# Stepwise mutation of a minibinder against a polymerase nucleotidyl transferase domain-containing protein

The target was a polymerase nucleotidyl transferase domain-containing protein from unclassified Planctomycetota.

Target sequence: MPVRSTGSADMQMSAEEHDALSRVAQALRDRFGAKEVILYGSAARGQLDEESDIDLLVVLPRMDWEIQKQIIGVCFEAQLVCGRVFSATCFTTQEMASSPLRSSPLVLAARREGQDL

Starting binder sequence: SKEEEMEAFLLRYAEKKLENEKDLEEIFEEMPEVFKKVLKKLAKAKNIKELKEVFKEFYKEYFDDEIKGKIAWIFLQGAIKFLKKKEKEKEKQ

The predicted pose of the binder on its target:
């Protein structure tokens, strides 16, 4: 059976891109404890084209450079397979609770239009 | 040349991703040799396979420092995008 209907973002992505996104989202949740993995930007708006990156906003309990390096490794492997850049911007749960960054244009857009994966 | 075209693309890509030209300009002033080496190494990559080896080198050389690692990573993402676009253009020729 072909791919099940899940939303406009799935209809715009190739099977390779969808698989890569799923692996990245699963790793973010399973290995790094992500509480939210939000797809936003042109993909979420149904406007993904060849030049667009896949934009992710990630909320997780802890972030440091060692964790970021591991996330970079996951994203790099996925990008090598499918060729599309995945742009993951990470915030901690504490930053989303109390930092001015929670009101940045990026976060506001993700909250307004995003799809939690 | 292709190398010059790629360098220009990478700089534009990094500028867009940072959203703050002042931050990029300040980092360049503090670490001009890191910028130069990263750009030159990436501009010589001919295909996606070569980027895998470049990532291993950058990980060892730059990722012990968060700022250098972020610089290397942003430009590497741009390099993936540039080379993928060039592969598609060749397919159409």
């Amino acid at each position: 059976m072909p791919v099940r209907s899940t939303g406009s973002a799935d209809m715009q992505m190739s099977a390779e891109e969808h698989d890569a996104l799923s692996r990245v989202a699963q790793a973010l949740r399973d290995r790094f404890g992500a509480k939210e993995v939000i797809l936003y930007g042109s993909a979420a708006r149904g406007q993904l084209d060849e030049e667009s990156d896949i934009d992710l906003l990630v909320v997780l309990p802890r972030m440091d450079w060692e964790i970021q390096k591991q996330i970079i490794g996951v994203c790099f492997e996925a990008q090598l397979v499918c060729g599309r850049v995945f742009s993951a911007t990470c915030f901690t749960t504490q930053e989303m609770a109390s930092s001015p960054l929670r009101s940045s244009p990026l976060v506001l857009a993700a909250r307004r239009e995003g799809q939690d994966l | 040349s292709k190398e010059e075209e790629m360098e220009a693309f990478l700089l534009r890509y990094a500028e867009k991703k940072l959203e703050n030209e002042k931050d990029l300009e300040e980092i360049f002033e503090e670490m001009p040799e890191v910028f130069k080496k990263v750009l030159k190494k990436l501009a010589k990559a001919k295909n996606i396979k070569e980027l895998k080896e470049v990532f291993k080198e950058f990980y060892k050389e730059y990722f012990d420092d968060e700022i250098k690692g972020k610089i290397a990573w942003i430009f590497l993402q741009g390099a993936i995008k540039f080379l993928k676009k060039k592969e598609k253009e060749k397919e159409k020729q």

All structures, and all verdicts on whether a mutation strengthened, weakened or maintained binding, were computed rather than measured.

## 1. Lys81Tyr

Replacing Lys81, in the binder's fifth helix, with tyrosine sharply lowered predicted affinity. The lysine had formed a salt bridge with target Asp53, packed against target Glu51 and hydrogen-bonded to its backbone. The variant could not be placed reliably on the target, perhaps because a bulky, neutral ring cannot replace a flexible cation beside this acidic loop. The starting design remained the incumbent.

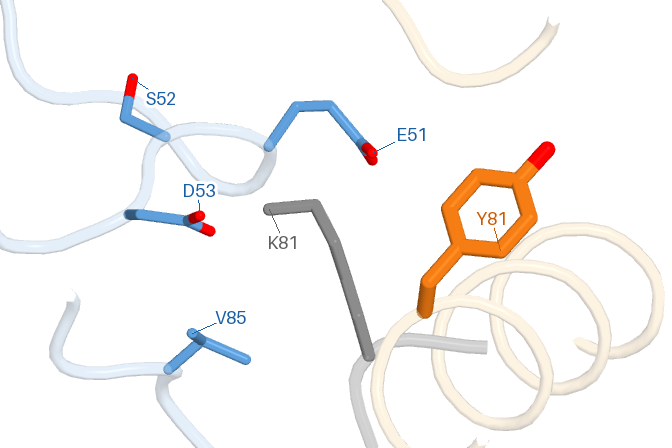
Lys81Tyr overlaid on the earlier pose near target Glu51, Asp53 and Val85, with the old side chain gray, the new one orange and target residues blue. Dashes in these pictures mark polar contacts in a single prediction; the description keeps to bonds found in a majority of the models.

## 2. Phe63Val and Glu66Ala

The calculation strongly disfavored Phe63Val with Glu66Ala, and the pair was discarded. Phe63, in the loop before helix 5, had packed against target Trp65, Lys69 and Ile72, whereas valine made only backbone hydrogen bonds to Trp65 and Lys69. Ala66 still touched target Trp65, but binder Lys70 no longer did. New salt bridges from binder Lys17 and Lys22 to target Asp55 and Glu95 apparently could not offset the lost packing, although neither mutation could be blamed individually.

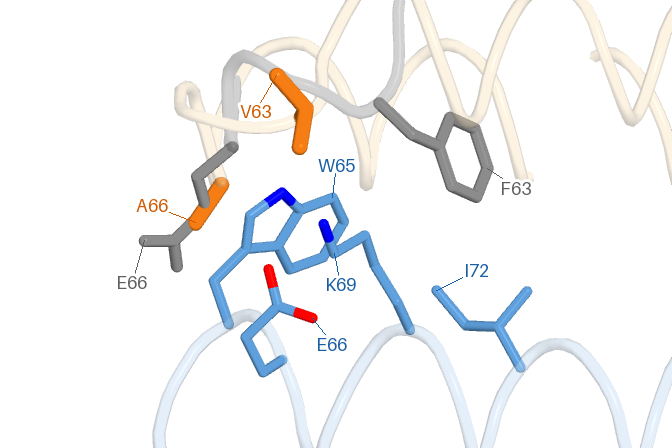
Phe63Val and Glu66Ala beside target Trp65, Lys69 and Ile72.

## 3. Lys88Arg

Predicted affinity increased with Lys88Arg, and this variant became the incumbent. Near the end of helix 5, the lysine had formed a salt bridge with target Glu50. Arginine paired with both Glu50 and Glu51 and also packed against Glu50, plausibly because its broad guanidinium group can serve neighboring carboxylates. Elsewhere, binder Leu51 came to rest on target Phe76.

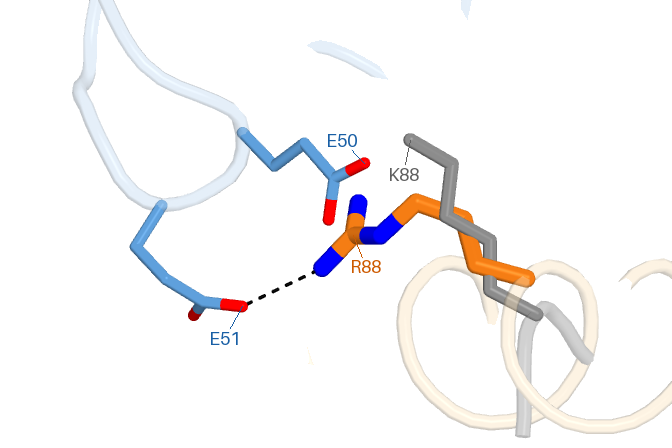
Lys88Arg beside target Glu50 and Glu51.

## 4. Lys84Met and Lys85Arg

Together, Lys84Met and Lys85Arg left predicted affinity essentially unchanged, so the incumbent was kept. In helix 5, methionine packed on target Gly83 as lysine had, and Arg85 turned a marginal contact with target Glu51 into a salt bridge. Binder Lys17 gained a hydrogen bond to target Ser87, while binder Ile80 lost contact with target Gly83. These changes may have cancelled, or each may have mattered little.

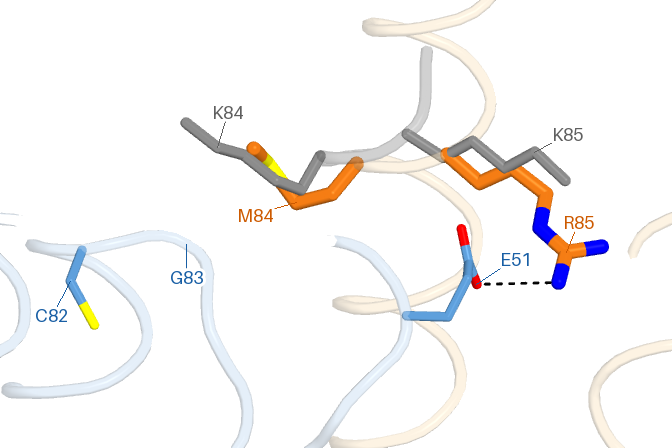
Lys84Met and Lys85Arg near target Glu51, Cys82 and Gly83.

## 5. Phe63Leu

Phe63Leu was expected to reduce affinity substantially and was not adopted. Leucine preserved the loop's backbone hydrogen bond to target Trp65 and its packing on Lys69, but no longer packed on Trp65 or Ile72. Binder Tyr59 and Leu51 also lost their contacts with target Lys69 and Phe76, respectively. Hydrophobicity alone thus seemed insufficient, possibly because a short, branched side chain could not reach across the tryptophan.

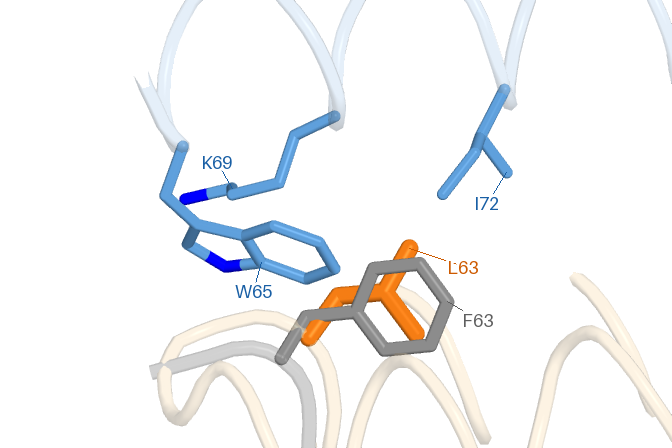
Phe63Leu beside target Trp65, Lys69 and Ile72.

## 6. Phe55His and Lys84Glu

With Phe55His and Lys84Glu, predicted affinity was much lower, and the incumbent stood. Phe55, in helix 4, had packed on target Ile72 and Phe76; histidine touched only Phe76. Glu84 still lay against target Gly83, but binder Leu51 and Ile80 lost packing contacts. A polar ring on a hydrophobic surface, or an added negative charge on a helix facing an acidic loop, could each have been responsible.

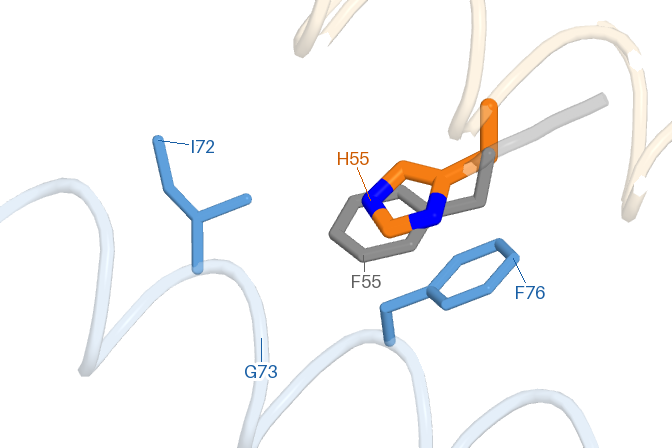
Phe55His near target Ile72, Gly73 and Phe76.

## 7. Glu66Asp and Lys85Ser

Combining Glu66Asp with Lys85Ser, both in helix 5, decreased predicted affinity, and neither was retained. Aspartate packed on target Trp65 as glutamate had, while serine gave up the lysine's glancing contact with target Glu51. Binder Leu51 also left target Phe76. These modest changes did not clearly explain the result, though removing a positive charge near the acidic loop may have contributed.

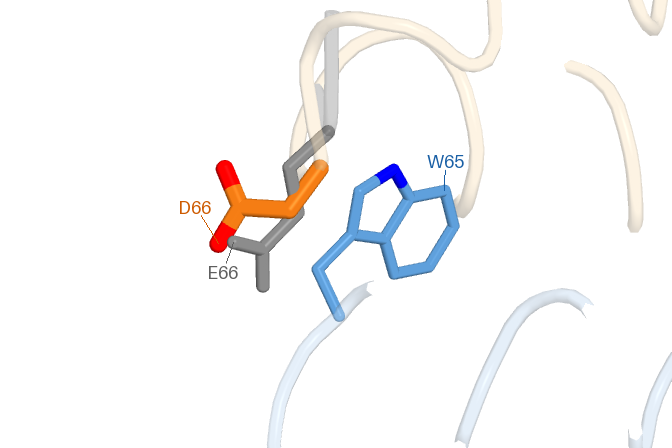
Glu66Asp beside target Trp65.

## 8. Phe63Met

The calculation was indifferent to Phe63Met, and phenylalanine was kept. Methionine lost the contact with target Ile72 but maintained the backbone hydrogen bond to Trp65 and the packing on Trp65 and Lys69. Since valine and leucine had both lost the Trp65 packing, the comparison suggested that this contact mattered most and that a long, flexible side chain could supply it.

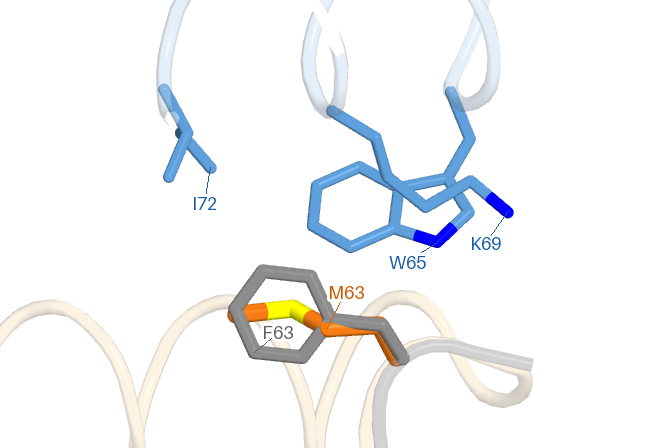
Phe63Met beside target Trp65, Lys69 and Ile72.

## 9. Gln77Asn and Lys85Arg

Gln77Asn with Lys85Arg was expected to enhance affinity, and both joined Lys88Arg in a new incumbent. In the middle of helix 5, the shorter asparagine kept the hydrogen bond to target Gln79 and the packing on Val85, but lost a hydrogen bond to the backbone of target Phe86. Arg85 again formed a salt bridge with target Glu51. That bridge was an appealing explanation, yet it had brought no net gain in step 4, so the credit belonged to the pair.

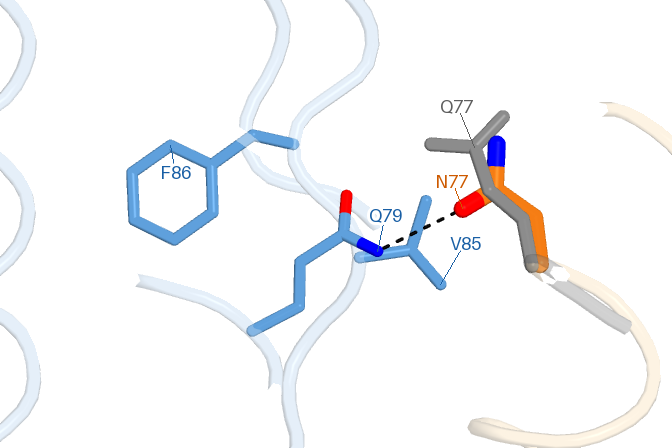
Gln77Asn near target Gln79, Val85 and Phe86.

## 10. Gly69Ile

Predicted affinity dropped steeply with Gly69Ile, which was rejected. This glycine in helix 5 had only grazed target Trp65, and isoleucine packed against it. However, binder Phe63 lost its backbone hydrogen bond to that tryptophan, and binder Ile48 and Leu51 lost target Leu80 and Phe76. Although binder Lys52 and Leu76 gained contacts with Phe76, the added bulk probably disturbed a close fit.

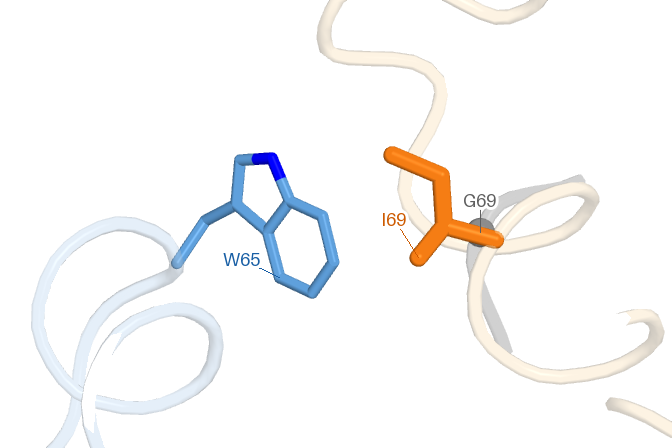
Gly69Ile beside target Trp65.

## 11. Ile48Tyr and Leu51Tyr

The double mutation Ile48Tyr and Leu51Tyr was heavily disfavored by the calculation and was set aside. The original helix 4 residues had packed on target Leu80 and Phe76, respectively. Tyr48 found no stable contact, and Tyr51 merely brushed Phe76. The binder also shifted, pulling its Ile80 off target Gly83 and Val85 and its Lys84 off Gly83. One or both rings were presumably too large for these sites.

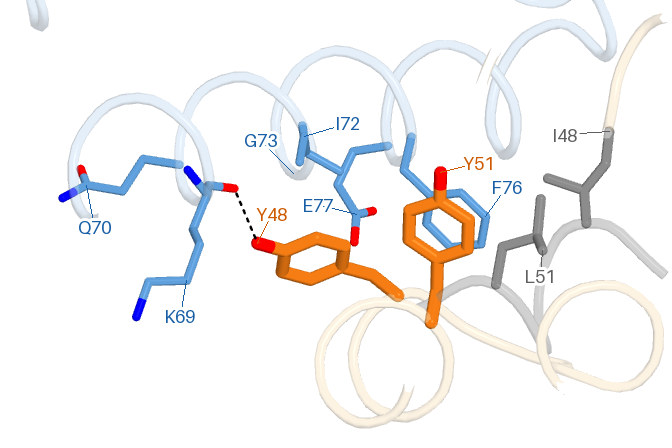
Ile48Tyr and Leu51Tyr, with the old binder overlaid on the new pose, near target Ile72, Gly73, Phe76 and Glu77.

## 12. Phe55Tyr

Predicted affinity held steady with Phe55Tyr, leaving the incumbent in place. Tyrosine packed on target Phe76 but not on Ile72. Histidine had shown the same pattern in step 6, so losing Ile72 was unlikely to explain that earlier decline by itself. A six-membered aromatic ring against Phe76 appeared adequate here.

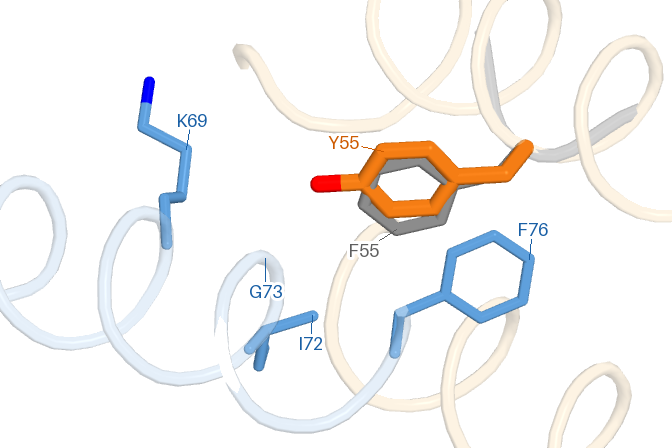
Phe55Tyr near target Lys69, Ile72, Gly73 and Phe76.

## 13. Asp65Met

Asp65Met caused a large decrease in predicted affinity and was dropped. The aspartate, in the loop leading into helix 5, had made little contact with target Trp65, yet the variant yielded no dependable binding pose. The contacts did not account for this. Aspartate often caps the start of a helix, so a role in shaping the binder itself was possible.

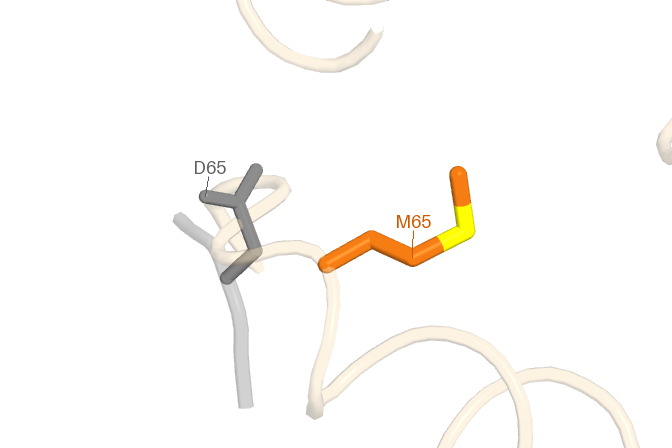
Asp65Met overlaid on the earlier pose, with no target residue close enough to be drawn.

## 14. Trp73Asn and Lys84Tyr

Predicted affinity was lower for Trp73Asn with Lys84Tyr, and the incumbent was unchanged. In helix 5, Trp73 had spanned target Ile72, Cys75, Phe76 and Gln79, whereas asparagine reached only Ile72. Tyr84 kept the contact with target Gly83, added packing on Leu80 and Cys82, and hydrogen-bonded to the backbones of Leu80 and Val81. Losing the broad indole surface may have outweighed these gains, but the two effects were not separated.

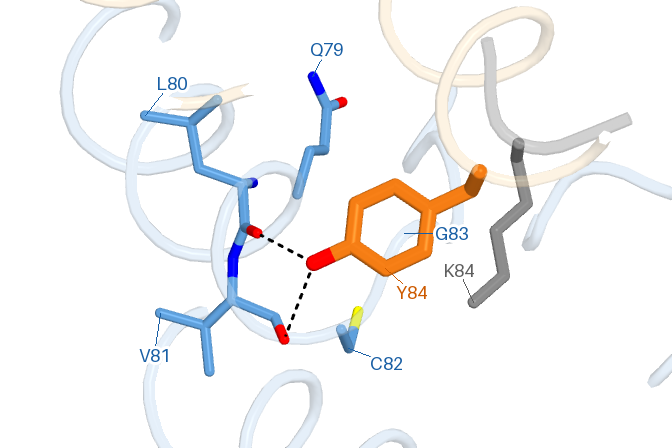
Lys84Tyr near target Leu80, Val81, Cys82 and Gly83.

## 15. Phe55Tyr and Asp64Ala

Phe55Tyr with Asp64Ala neither raised nor lowered predicted affinity appreciably, and was not carried forward. Tyr55 again kept target Phe76 and lost Ile72. In the loop, Ala64 remained as peripheral to target Trp65 as the aspartate had been. Because Phe55Tyr alone had been neutral, the Asp64 side chain appeared dispensable, unlike that of its neighbor Asp65.

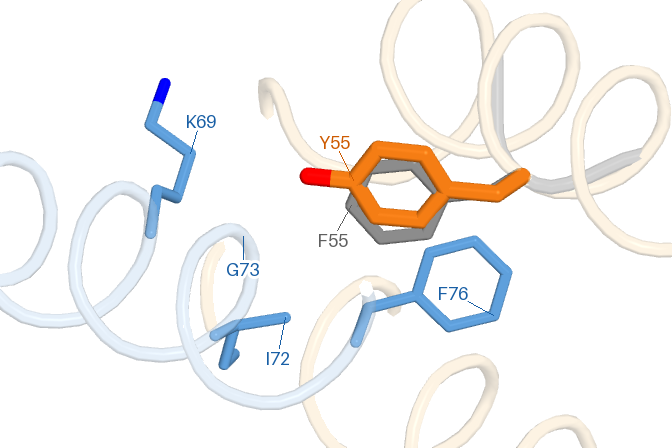
Phe55Tyr near target Lys69, Ile72, Gly73 and Phe76.

## 16. Lys84Met

On its own, Lys84Met was neutral in the calculation, so lysine stayed. Methionine packed on target Gly83 in the same way, and binder Ile80 lost its contact with that glycine, as in step 4. The position seemed to work through its aliphatic chain, with no evident need for a positive charge.

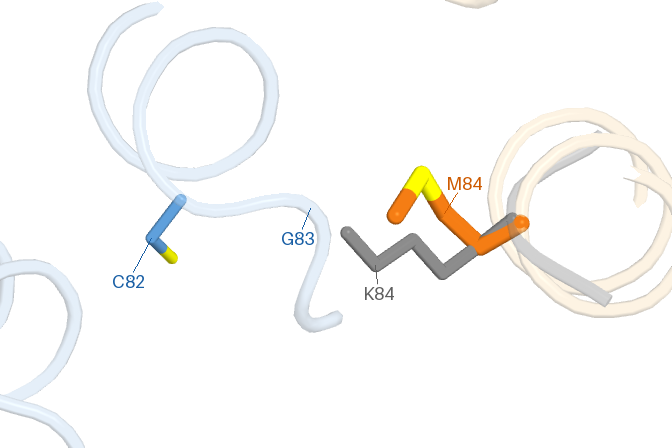
Lys84Met beside target Cys82 and Gly83.

## 17. Asp65Leu and Lys70Val

Asp65Leu with Lys70Val was expected to reduce affinity greatly, and both were discarded. Binder Asp65 had lain at the edge of target Trp65, and Lys70 in helix 5 had packed against it. No credible pose emerged for the variant. The result echoed step 13 and was consistent with a structural need for the aspartate, though shortening Lys70 could also have contributed.

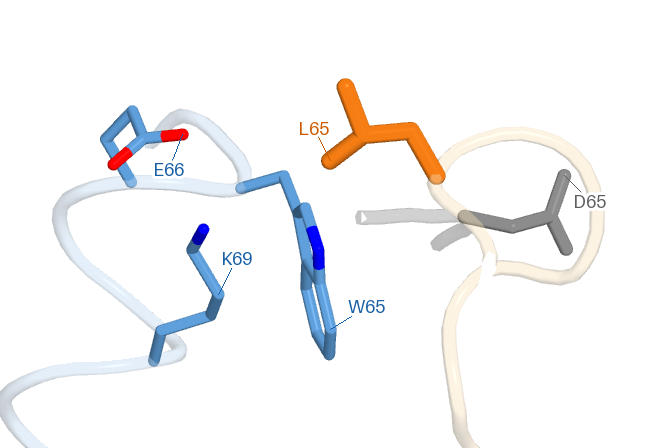
Asp65Leu overlaid on the earlier pose near target Trp65, Glu66 and Lys69.

## 18. Ile80Tyr

Far lower affinity was predicted for Ile80Tyr, and the incumbent was retained. From helix 5, isoleucine had packed on target Gln79, Gly83 and Val85. Tyrosine exchanged Val85 for Arg84 and added a hydrogen bond to the Gln79 backbone. Meanwhile, binder Ile48, Leu51 and Trp73 lost target Leu80, Phe76 and Gln79, respectively, suggesting that the larger ring pried neighboring contacts apart.

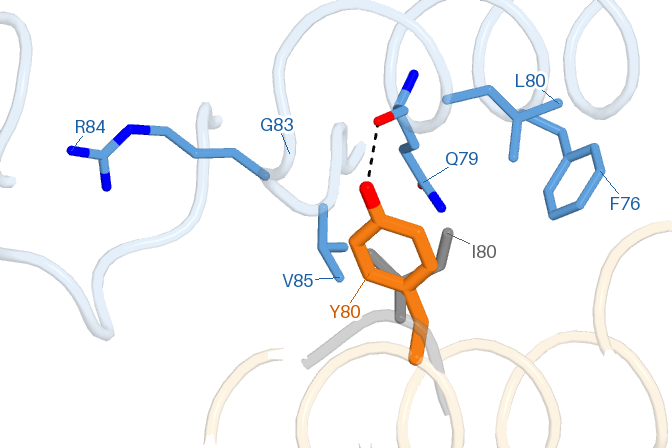
Ile80Tyr near target Gln79, Gly83, Arg84 and Val85.

## 19. Leu76Met

Leu76Met preserved predicted affinity and did not displace the incumbent. The leucine in helix 5 had scarcely reached target Phe76, whereas methionine packed against it. The added contact may have offered little because binder Leu51, Phe55 and Trp73 already surrounded that ring.

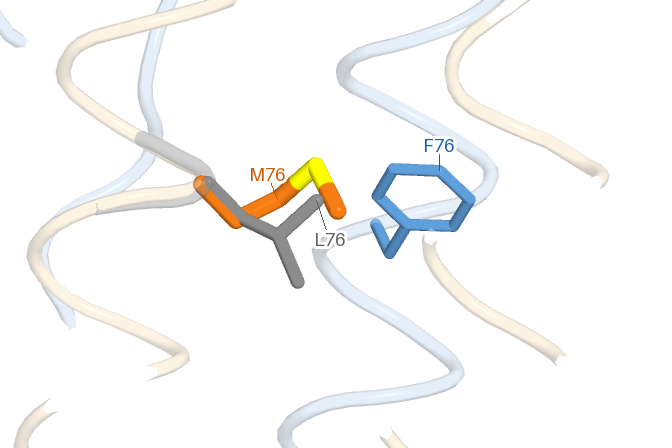
Leu76Met beside target Phe76.

## Final design and the target's preferences

The best design was the incumbent from step 9, carrying Gln77Asn, Lys85Arg and Lys88Arg. Its predicted affinity was much higher than that of the starting design, and its interface was modelled with confidence.

Final binder sequence: SKEEEMEAFLLRYAEKKLENEKDLEEIFEEMPEVFKKVLKKLAKAKNIKELKEVFKEFYKEYFDDEIKGKIAWIFLNGAIKFLKRKEREKEKQ

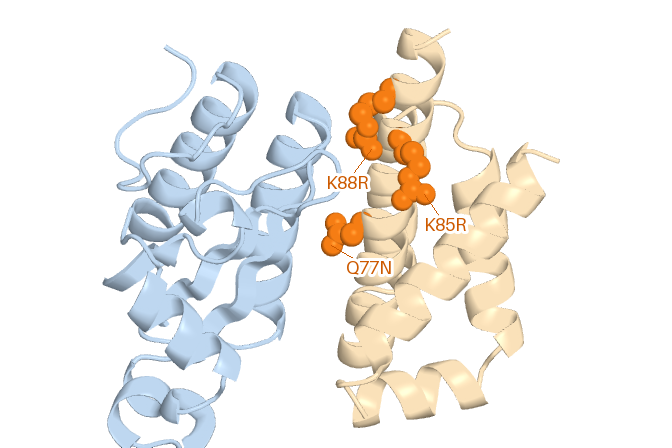
The final complex, with the target pale blue, the binder pale orange and the side chains that differ from the start shown as orange spheres.

The predictions favored positive charge facing the target's acidic loop of Glu50, Glu51 and Asp53. Binder Lys17 and Lys81 paired with Asp53, Arg85 with Glu51, and Arg88 with both glutamates. Arg88 was the only mutation favored in isolation, while Arg85 was favored together with Asn77, which hydrogen-bonded to target Gln79.

On the target's helical surface, the predictions favored closely fitted hydrophobic side chains. These were phenylalanine or methionine at binder position 63 against target Trp65, phenylalanine or tyrosine at 55 against Phe76, and probably the broad Trp73 across Ile72, Cys75, Phe76 and Gln79. Compact aliphatic residues suited binder positions 48, 51 and 80. Binder positions 64, 76 and 84 tolerated some substitution without a predicted gain.

The calculations argued against tyrosine at binder position 80 or 81, tyrosines at 48 and 51 together, short branched residues at 63, bulk in place of Gly69, and hydrophobic replacements for Asp65. New contacts were generally not favored when they came at the expense of the existing packing.